# Substitutions in a nanobody against human ACP4

A catalytic histidine, flanked by arginines, sits at the heart of this site on human testicular acid phosphatase (ACP4). Every structure and outcome below came from computation, and none was measured at the bench.

Target sequence: LPEGPLVFVALVFRHGDRAPLASYPMDPHKEVASTLWPRGLGQLTTEGVRQQLELGRFLRSRYEAFLSPEYRREEVYIRSTDFDRTLESAQANLAGLFPEAAPGSPEARWRPIPVHTVPVAEDKLLRFPMRSCPRYHELLREATEAAEYQEALEGWTGFLSRLENFTGLSLVGEPLRRAWKVLDTLMCQQAHGLPLPAWASPDVLRTLAQISALDIGAHVGPPRAAEKAQLTGGILLNAILANFSRVQRLGLPLKMVMYSAHDSTLLALQGALGLYDGHTPPYAACLGFEFRKHLGNPAKDGGNVTVSLFYRNDSAHLPLPLSLPGCPAPCPLGRFYQLTAPARPPAHGVSCHGPYEAAIPPAPVVP

Starting nanobody: ELQLVESGGGLVQAGGSLTVSCAASGSTFSYYEMGWSRQAPGKERELVAEIWSGGVTWYADTVKGRFTISRDNAKNTLYLQMNSLKPEDTAMYYCAATYEGEYFEELDHWGQGTQVTVSG

Co-folded model of the target and the binder:
Amino acid sequence: LPEGPLVFVALVFRHGDRAPLASYPMDPHKEVASTLWPRGLGQLTTEGVRQQLELGRFLRSRYEAFLSPEYRREEVYIRSTDFDRTLESAQANLAGLFPEAAPGSPEARWRPIPVHTVPVAEDKLLRFPMRSCPRYHELLREATEAAEYQEALEGWTGFLSRLENFTGLSLVGEPLRRAWKVLDTLMCQQAHGLPLPAWASPDVLRTLAQISALDIGAHVGPPRAAEKAQLTGGILLNAILANFSRVQRLGLPLKMVMYSAHDSTLLALQGALGLYDGHTPPYAACLGFEFRKHLGNPAKDGGNVTVSLFYRNDSAHLPLPLSLPGCPAPCPLGRFYQLTAPARPPAHGVSCHGPYEAAIPPAPVVP
Amino acid sequence: ELQLVESGGGLVQAGGSLTVSCAASGSTFSYYEMGWSRQAPGKERELVAEIWSGGVTWYADTVKGRFTISRDNAKNTLYLQMNSLKPEDTAMYYCAATYEGEYFEELDHWGQGTQVTVSG
């Protein structure tokens, strides 16, 4: 199908580079953490700001013909989770996307751009619902009790024992999640030029990445990937589709919605789309939804609109075009609805407190 | 490594009040999302309340309006004030924590628990 002009864009991106969330007990860099990470653990770094500014500049260039370089509040809505690093990432991104509105522009043109958020306890759209959703825990338990998961865990028994010895971190009860915390610390340190301990060889890092991939797969993939998605990434996917539906039905001037969030937000959305690639989204990774008019016959049932996906996971390369399984890009909107329907909450909602109880309302549409 | 120790449990009559506490040892208490879970005999563990580092709170419907979670970062202490207690609130109460805002955020630091028993 020939692609027509853009009519709507939704973007979901991970915050930029951050300080490690914690140190493990035997971390050789633990004693100088306040010097290494002066803004504090988990806070956005100067590199994180640079990455987000670069992402914003990429978006400016990509959407030059679609979106005015002048910010207009009726055309763009930006939502972040309520964390310093995601709020700051949104601001840095917007400085790249709307450079004339950025701080440091001539005084007459500088203008702050609002970034919207909600309290963390109320953010069912962008936050993973792990702790407040008993039904999701049941589904996760099924995945972690499955033979494939248990066999892999057994195969890593020796590795995990050695990891405990090297790190001083107990892995009892939560071995794979705690192994992820070690990997996160090592990767943050390596990204900032710190020497890794001798035990953190390339083979060790590869094994930690394999462990993380298994654990992520249990969270967002089979078994029952679609049901997991209804409680997680399907909520955001539903909101993206609902925003476009409202724009189309009411003729709204809204052109772009941006979501500044976390690795788990992107992973959950990838799971809902059937597009998880086995890797953790890097800092400033961006998943984009592009809605275009279908050029040609406008005949069928709103089939004039197609959806294309891109994933920018490496600023050194062009964004990866993605396709839903069963719908090569550009995917007709009706087919996109059909293929994603099992992963999206049903109209009556889903309940975190048991199957098919009192309905959870559909995800809210942007005001 | 973060260590959590609960205290303040005991026997209380229905309609009464009780405060349980959780002392944390560790240099980074303020970076953690904290919560209380409870487990009654023969039942699965239930998340009761959460508090984020910025002070935002969440409560399960079964306790909303009766329980109040709070934290004192200077003292590395988490509290749960329980009012209008019912026999259904009888459980072992566990303090829990996780790092904020990354990965899947599952609670993965746990205390030993403190028993709360509501009679009558």

Numbering runs sequentially along each chain, without an antibody scheme. In the starting model, the nanobody's CDR3 reached that histidine, H15, while CDR2 lay against target V120, A121 and R131.

## V to G at position 56

My read on V to G at position 56 was a slight loss in predicted affinity. This CDR2 valine had rested against target V120 and A121, whereas glycine only grazed A121. Removing the side chain probably left that small hydrophobic patch less well covered.

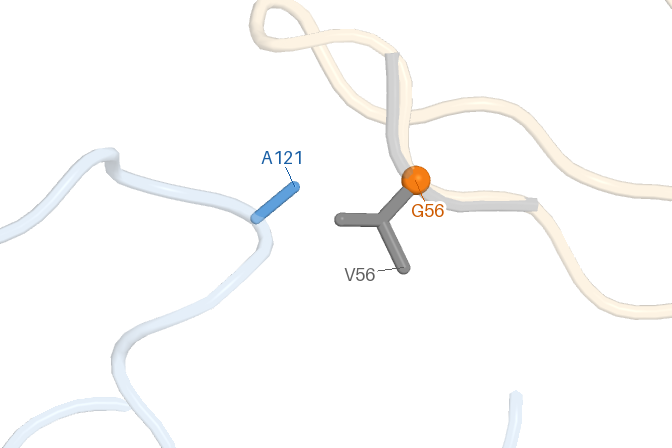
V to G at position 56 near target A121, with the old binder overlaid on the new pose, the old side chain gray, the new residue orange and the target blue. The close-ups each come from a single predicted structure, whose polar contacts are dashed; the text counts only contacts that most of the models share.

## E to R at position 102

The predicted affinity with E to R at position 102 roughly equaled that of the parent sequence. The CDR3 glutamate had formed salt bridges with target R14, R18 and R85, but also sat near the negatively charged D263. In a shifted pose, arginine paired with D263 and hydrogen-bonded to target S212, perhaps offsetting the lost bridges. Glutamate stayed.

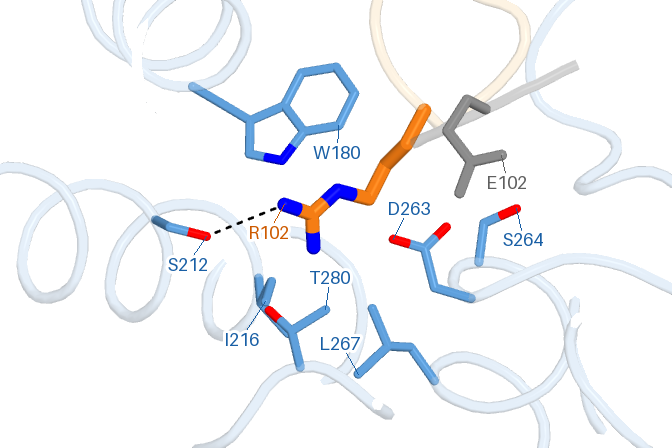
E to R at position 102, with target W180, S212, I216, D263 and S264.

## V to W at position 56

In terms of modelled binding, V to W at position 56 was a small step backward. Tryptophan lay against target P119 instead of V120 and A121, and binder W58 lost contact with target S132. The indole may have been too bulky for valine's spot.

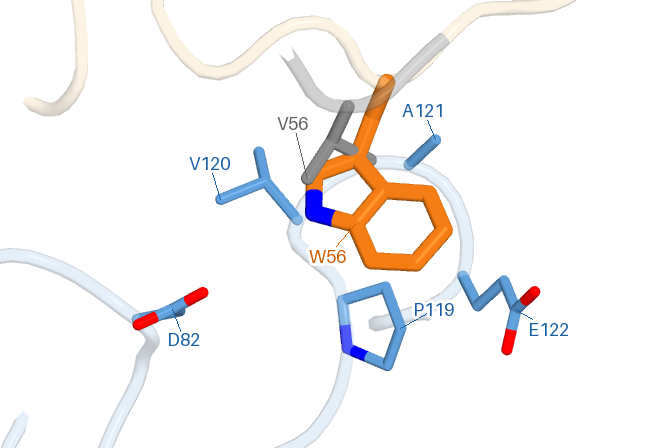
V to W at position 56, with target P119, V120 and A121.

## V to S at position 56

Next came V to S at position 56, and predicted affinity improved. Serine still touched target V120 and added a hydrogen bond to the backbone of A121. That bond plausibly explained its advantage, since valine, glycine and tryptophan had not made it. This variant became the parent sequence.

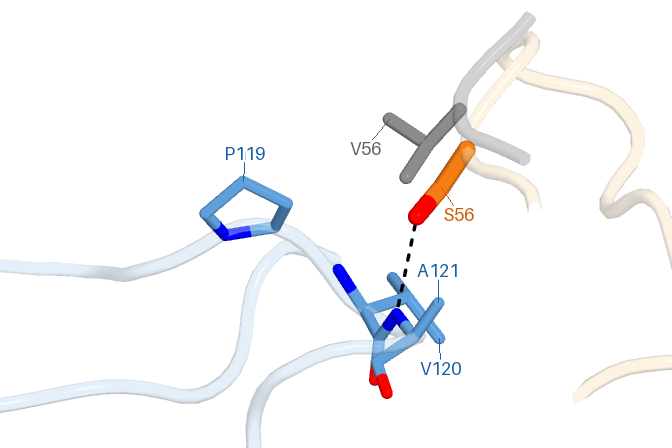
V to S at position 56, with target P119, V120 and A121.

## Y to I at position 103

I read Y to I at position 103 as a loss in predicted affinity. This CDR3 tyrosine had nestled against target W180 and I216, hydrogen-bonding to D215 and, through its own backbone, to D263 and S264. Isoleucine kept the hydrophobic contacts but none of those bonds, suggesting that nonpolar bulk alone was not enough here.

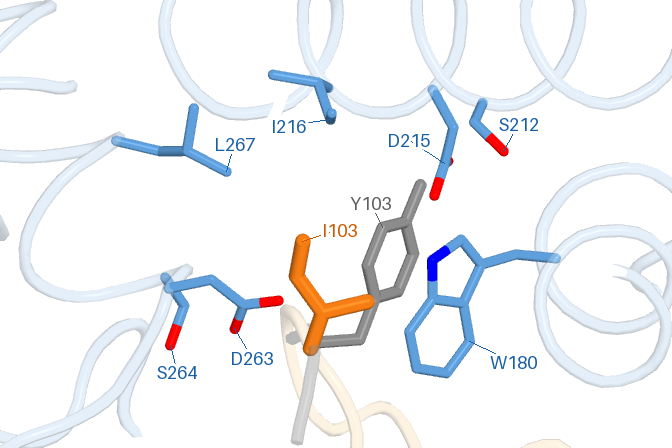
Y to I at position 103, with target W180, D215, I216, D263 and S264.

## W to F at position 52

The computed affinity with W to F at position 52 about matched the parent's. Both rings met target V120, A121 and R127, so the smaller aromatic apparently did the same job in CDR2. Tryptophan was retained.

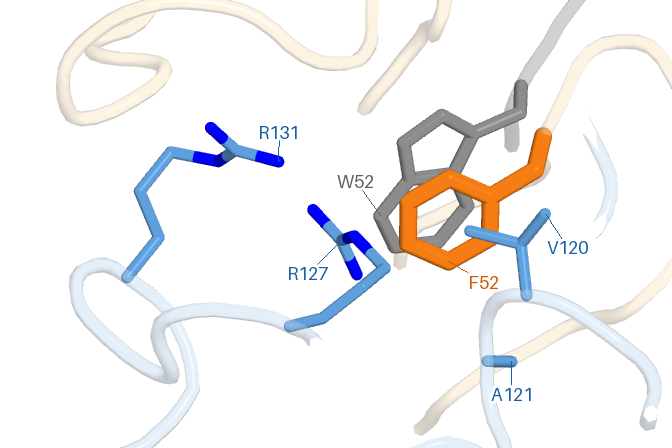
W to F at position 52, with target V120, A121 and R127.

## Y to V at position 99

For predicted binding, Y to V at position 99 was an improvement over the parent sequence. Tyrosine had touched target A22 and K181, whereas valine settled against L21. Nearby in CDR3, the backbone of G101 gained hydrogen bonds to target R85 and H262, so the smaller side chain may have helped the loop seat itself. V99 was carried forward alongside S56.

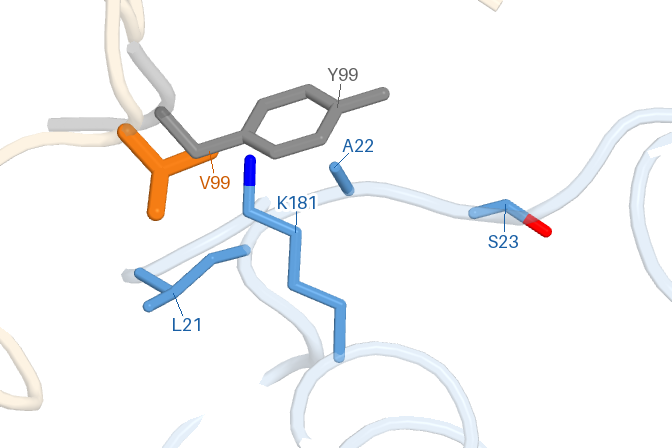
Y to V at position 99, with target L21, A22 and K181.

## L to W at position 107

With L to W at position 107, expected affinity was maintained. Either side chain at this CDR3 position leaned on target R131. Binder E100 gained salt bridges to target R127 and R131, but other contacts fell away, and the parent kept its leucine.

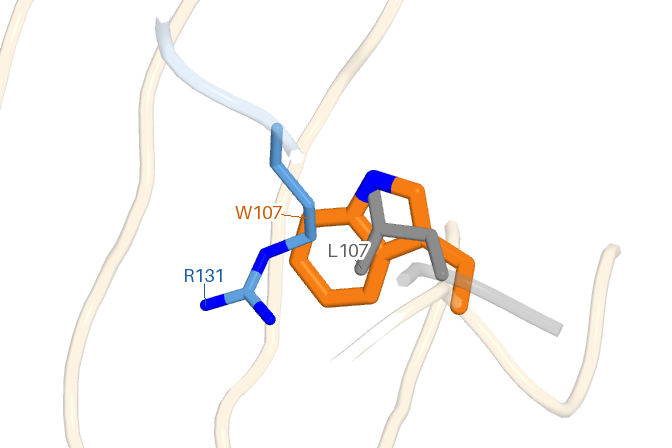
L to W at position 107, with target R131.

## W to N at position 52

My read on W to N at position 52 was a large loss in predicted affinity. Tryptophan had covered target V120, A121 and R127, while asparagine merely brushed D82 and V120. Given that phenylalanine was tolerated, the likely requirement was a broad nonpolar face, which a short amide cannot supply.

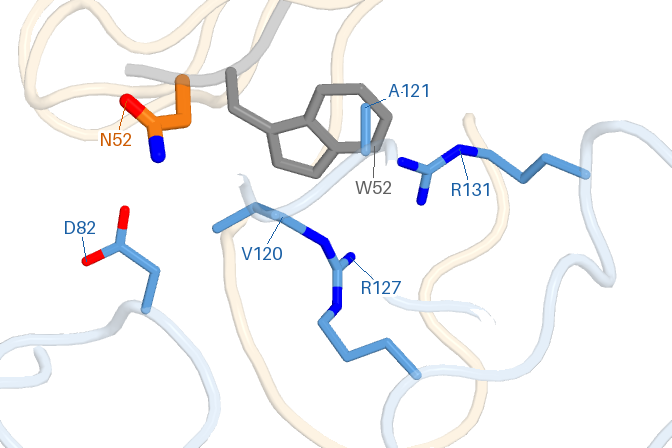
W to N at position 52, with target D82, V120, A121 and R127.

## L to M at position 107

The modelled affinity with L to M at position 107 was about level with the parent's. Methionine, similar to leucine in size and hydrophobicity, made the same contact with target R131. The substitution was not kept.

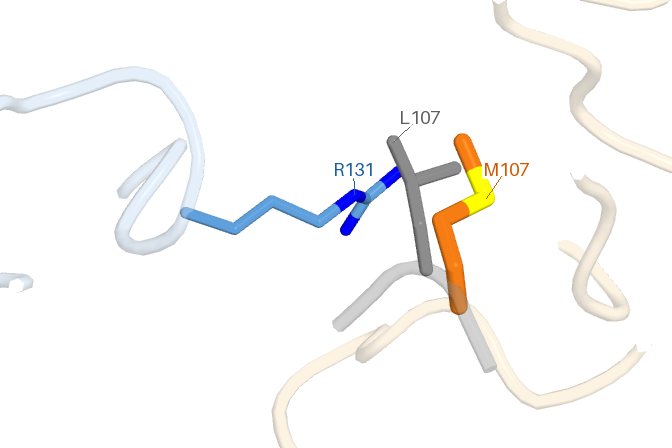
L to M at position 107, with target R131.

## L to F at position 107

In terms of predicted binding, L to F at position 107 was a slight improvement. Phenylalanine also rested on target R131, and no contacts changed elsewhere. An aromatic ring can interact favorably with arginine, but tryptophan had brought no gain, so the contacts did not explain this small edge. F107 joined the parent sequence.

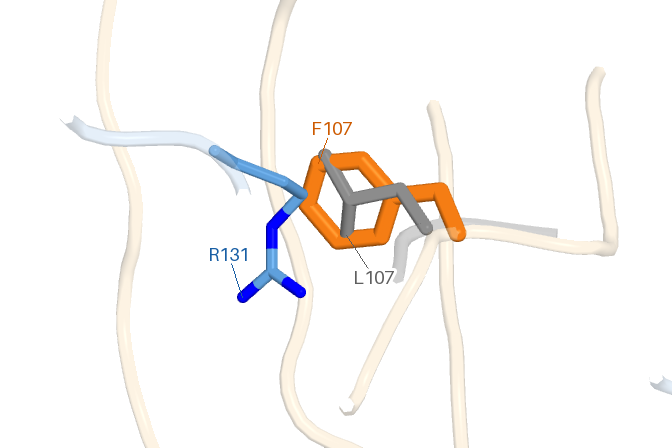
L to F at position 107, with target R131.

## E to W at position 50

With E to W at position 50, predicted affinity worsened sharply. The CDR2 glutamate had lain against target R131 and formed a salt bridge with it, whereas tryptophan contacted target P355. Binder E33 and L47 lost their hold on R131 too, suggesting that a bulky, neutral residue disrupted the cluster around that arginine.

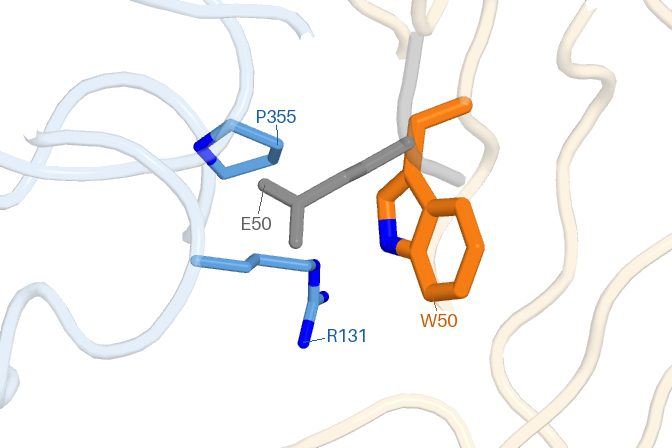
E to W at position 50, with target R131 and P355.

## V to M at position 99

I read V to M at position 99 as making no real difference to computed affinity. Methionine kept valine's contact with target L21 and also reached W180 and K181. Binder F104 and E106 meanwhile lost touch with target F128 and M130, respectively, possibly cancelling any benefit. Valine stayed.

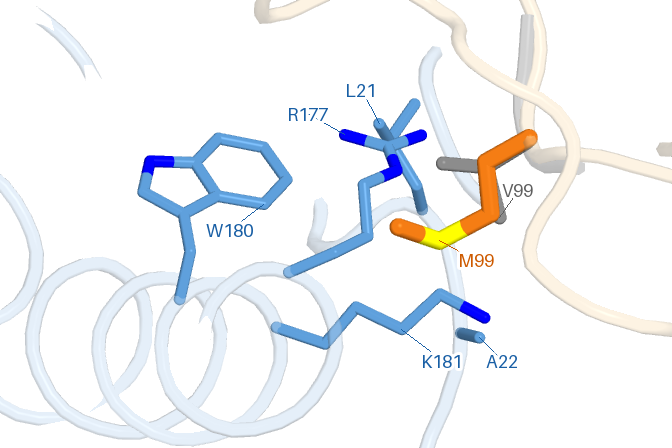
V to M at position 99, with target L21, W180 and K181.

## E to W at position 102

The predicted affinity with E to W at position 102 roughly equaled the parent's. Tryptophan gave up the salt bridges to target R14, R18 and R85 and lay against L21, R177, W180 and K181. As with arginine, different contacts seemed to compensate, perhaps because burying a glutamate near target D263 had carried its own cost. The parent was unchanged.

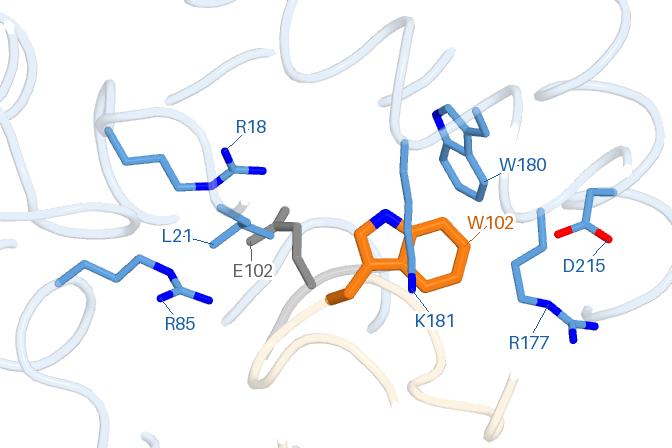
E to W at position 102, with target R18, L21, R85, R177, W180 and K181.

## The resulting design and what ACP4 favors

The best variant overall combined V to S at position 56, Y to V at position 99 and L to F at position 107. Its predicted binding was far better than the starting nanobody's, with moderate confidence in the modelled interface.

Final sequence: ELQLVESGGGLVQAGGSLTVSCAASGSTFSYYEMGWSRQAPGKERELVAEIWSGGSTWYADTVKGRFTISRDNAKNTLYLQMNSLKPEDTAMYYCAATVEGEYFEEFDHWGQGTQVTVSG

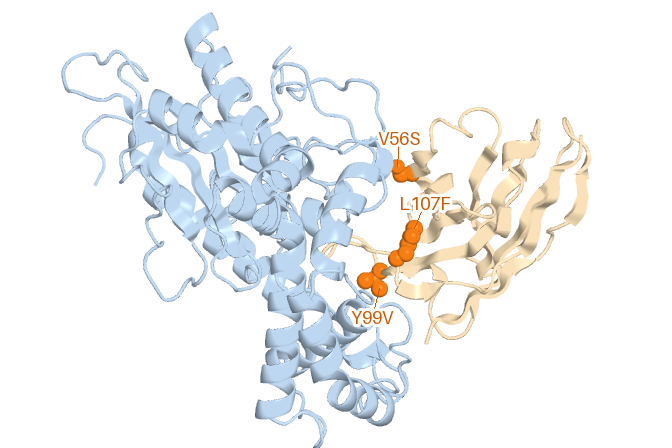
The whole final complex, with ACP4 pale blue, the nanobody pale orange and the side chains that differ from the start as orange spheres.

In CDR2, the predictions favored an acid at position 50 to pair with target R131, an aromatic at 52 to cover V120 and A121, and a small hydrogen-bonding residue at 56. In CDR3, they favored valine or methionine at 99 against target L21, tyrosine at 103 to combine packing with a bond to D215, and, narrowly, phenylalanine at 107. Binder F104 also made extensive contacts but was never varied, while position 102 accepted arginine or tryptophan despite glutamate's convincing salt bridges.

The predictions argued most strongly against a bulky neutral residue at 50 or a short polar one at 52. They also disfavored isoleucine at 103 and, more mildly, either extreme of size at 56.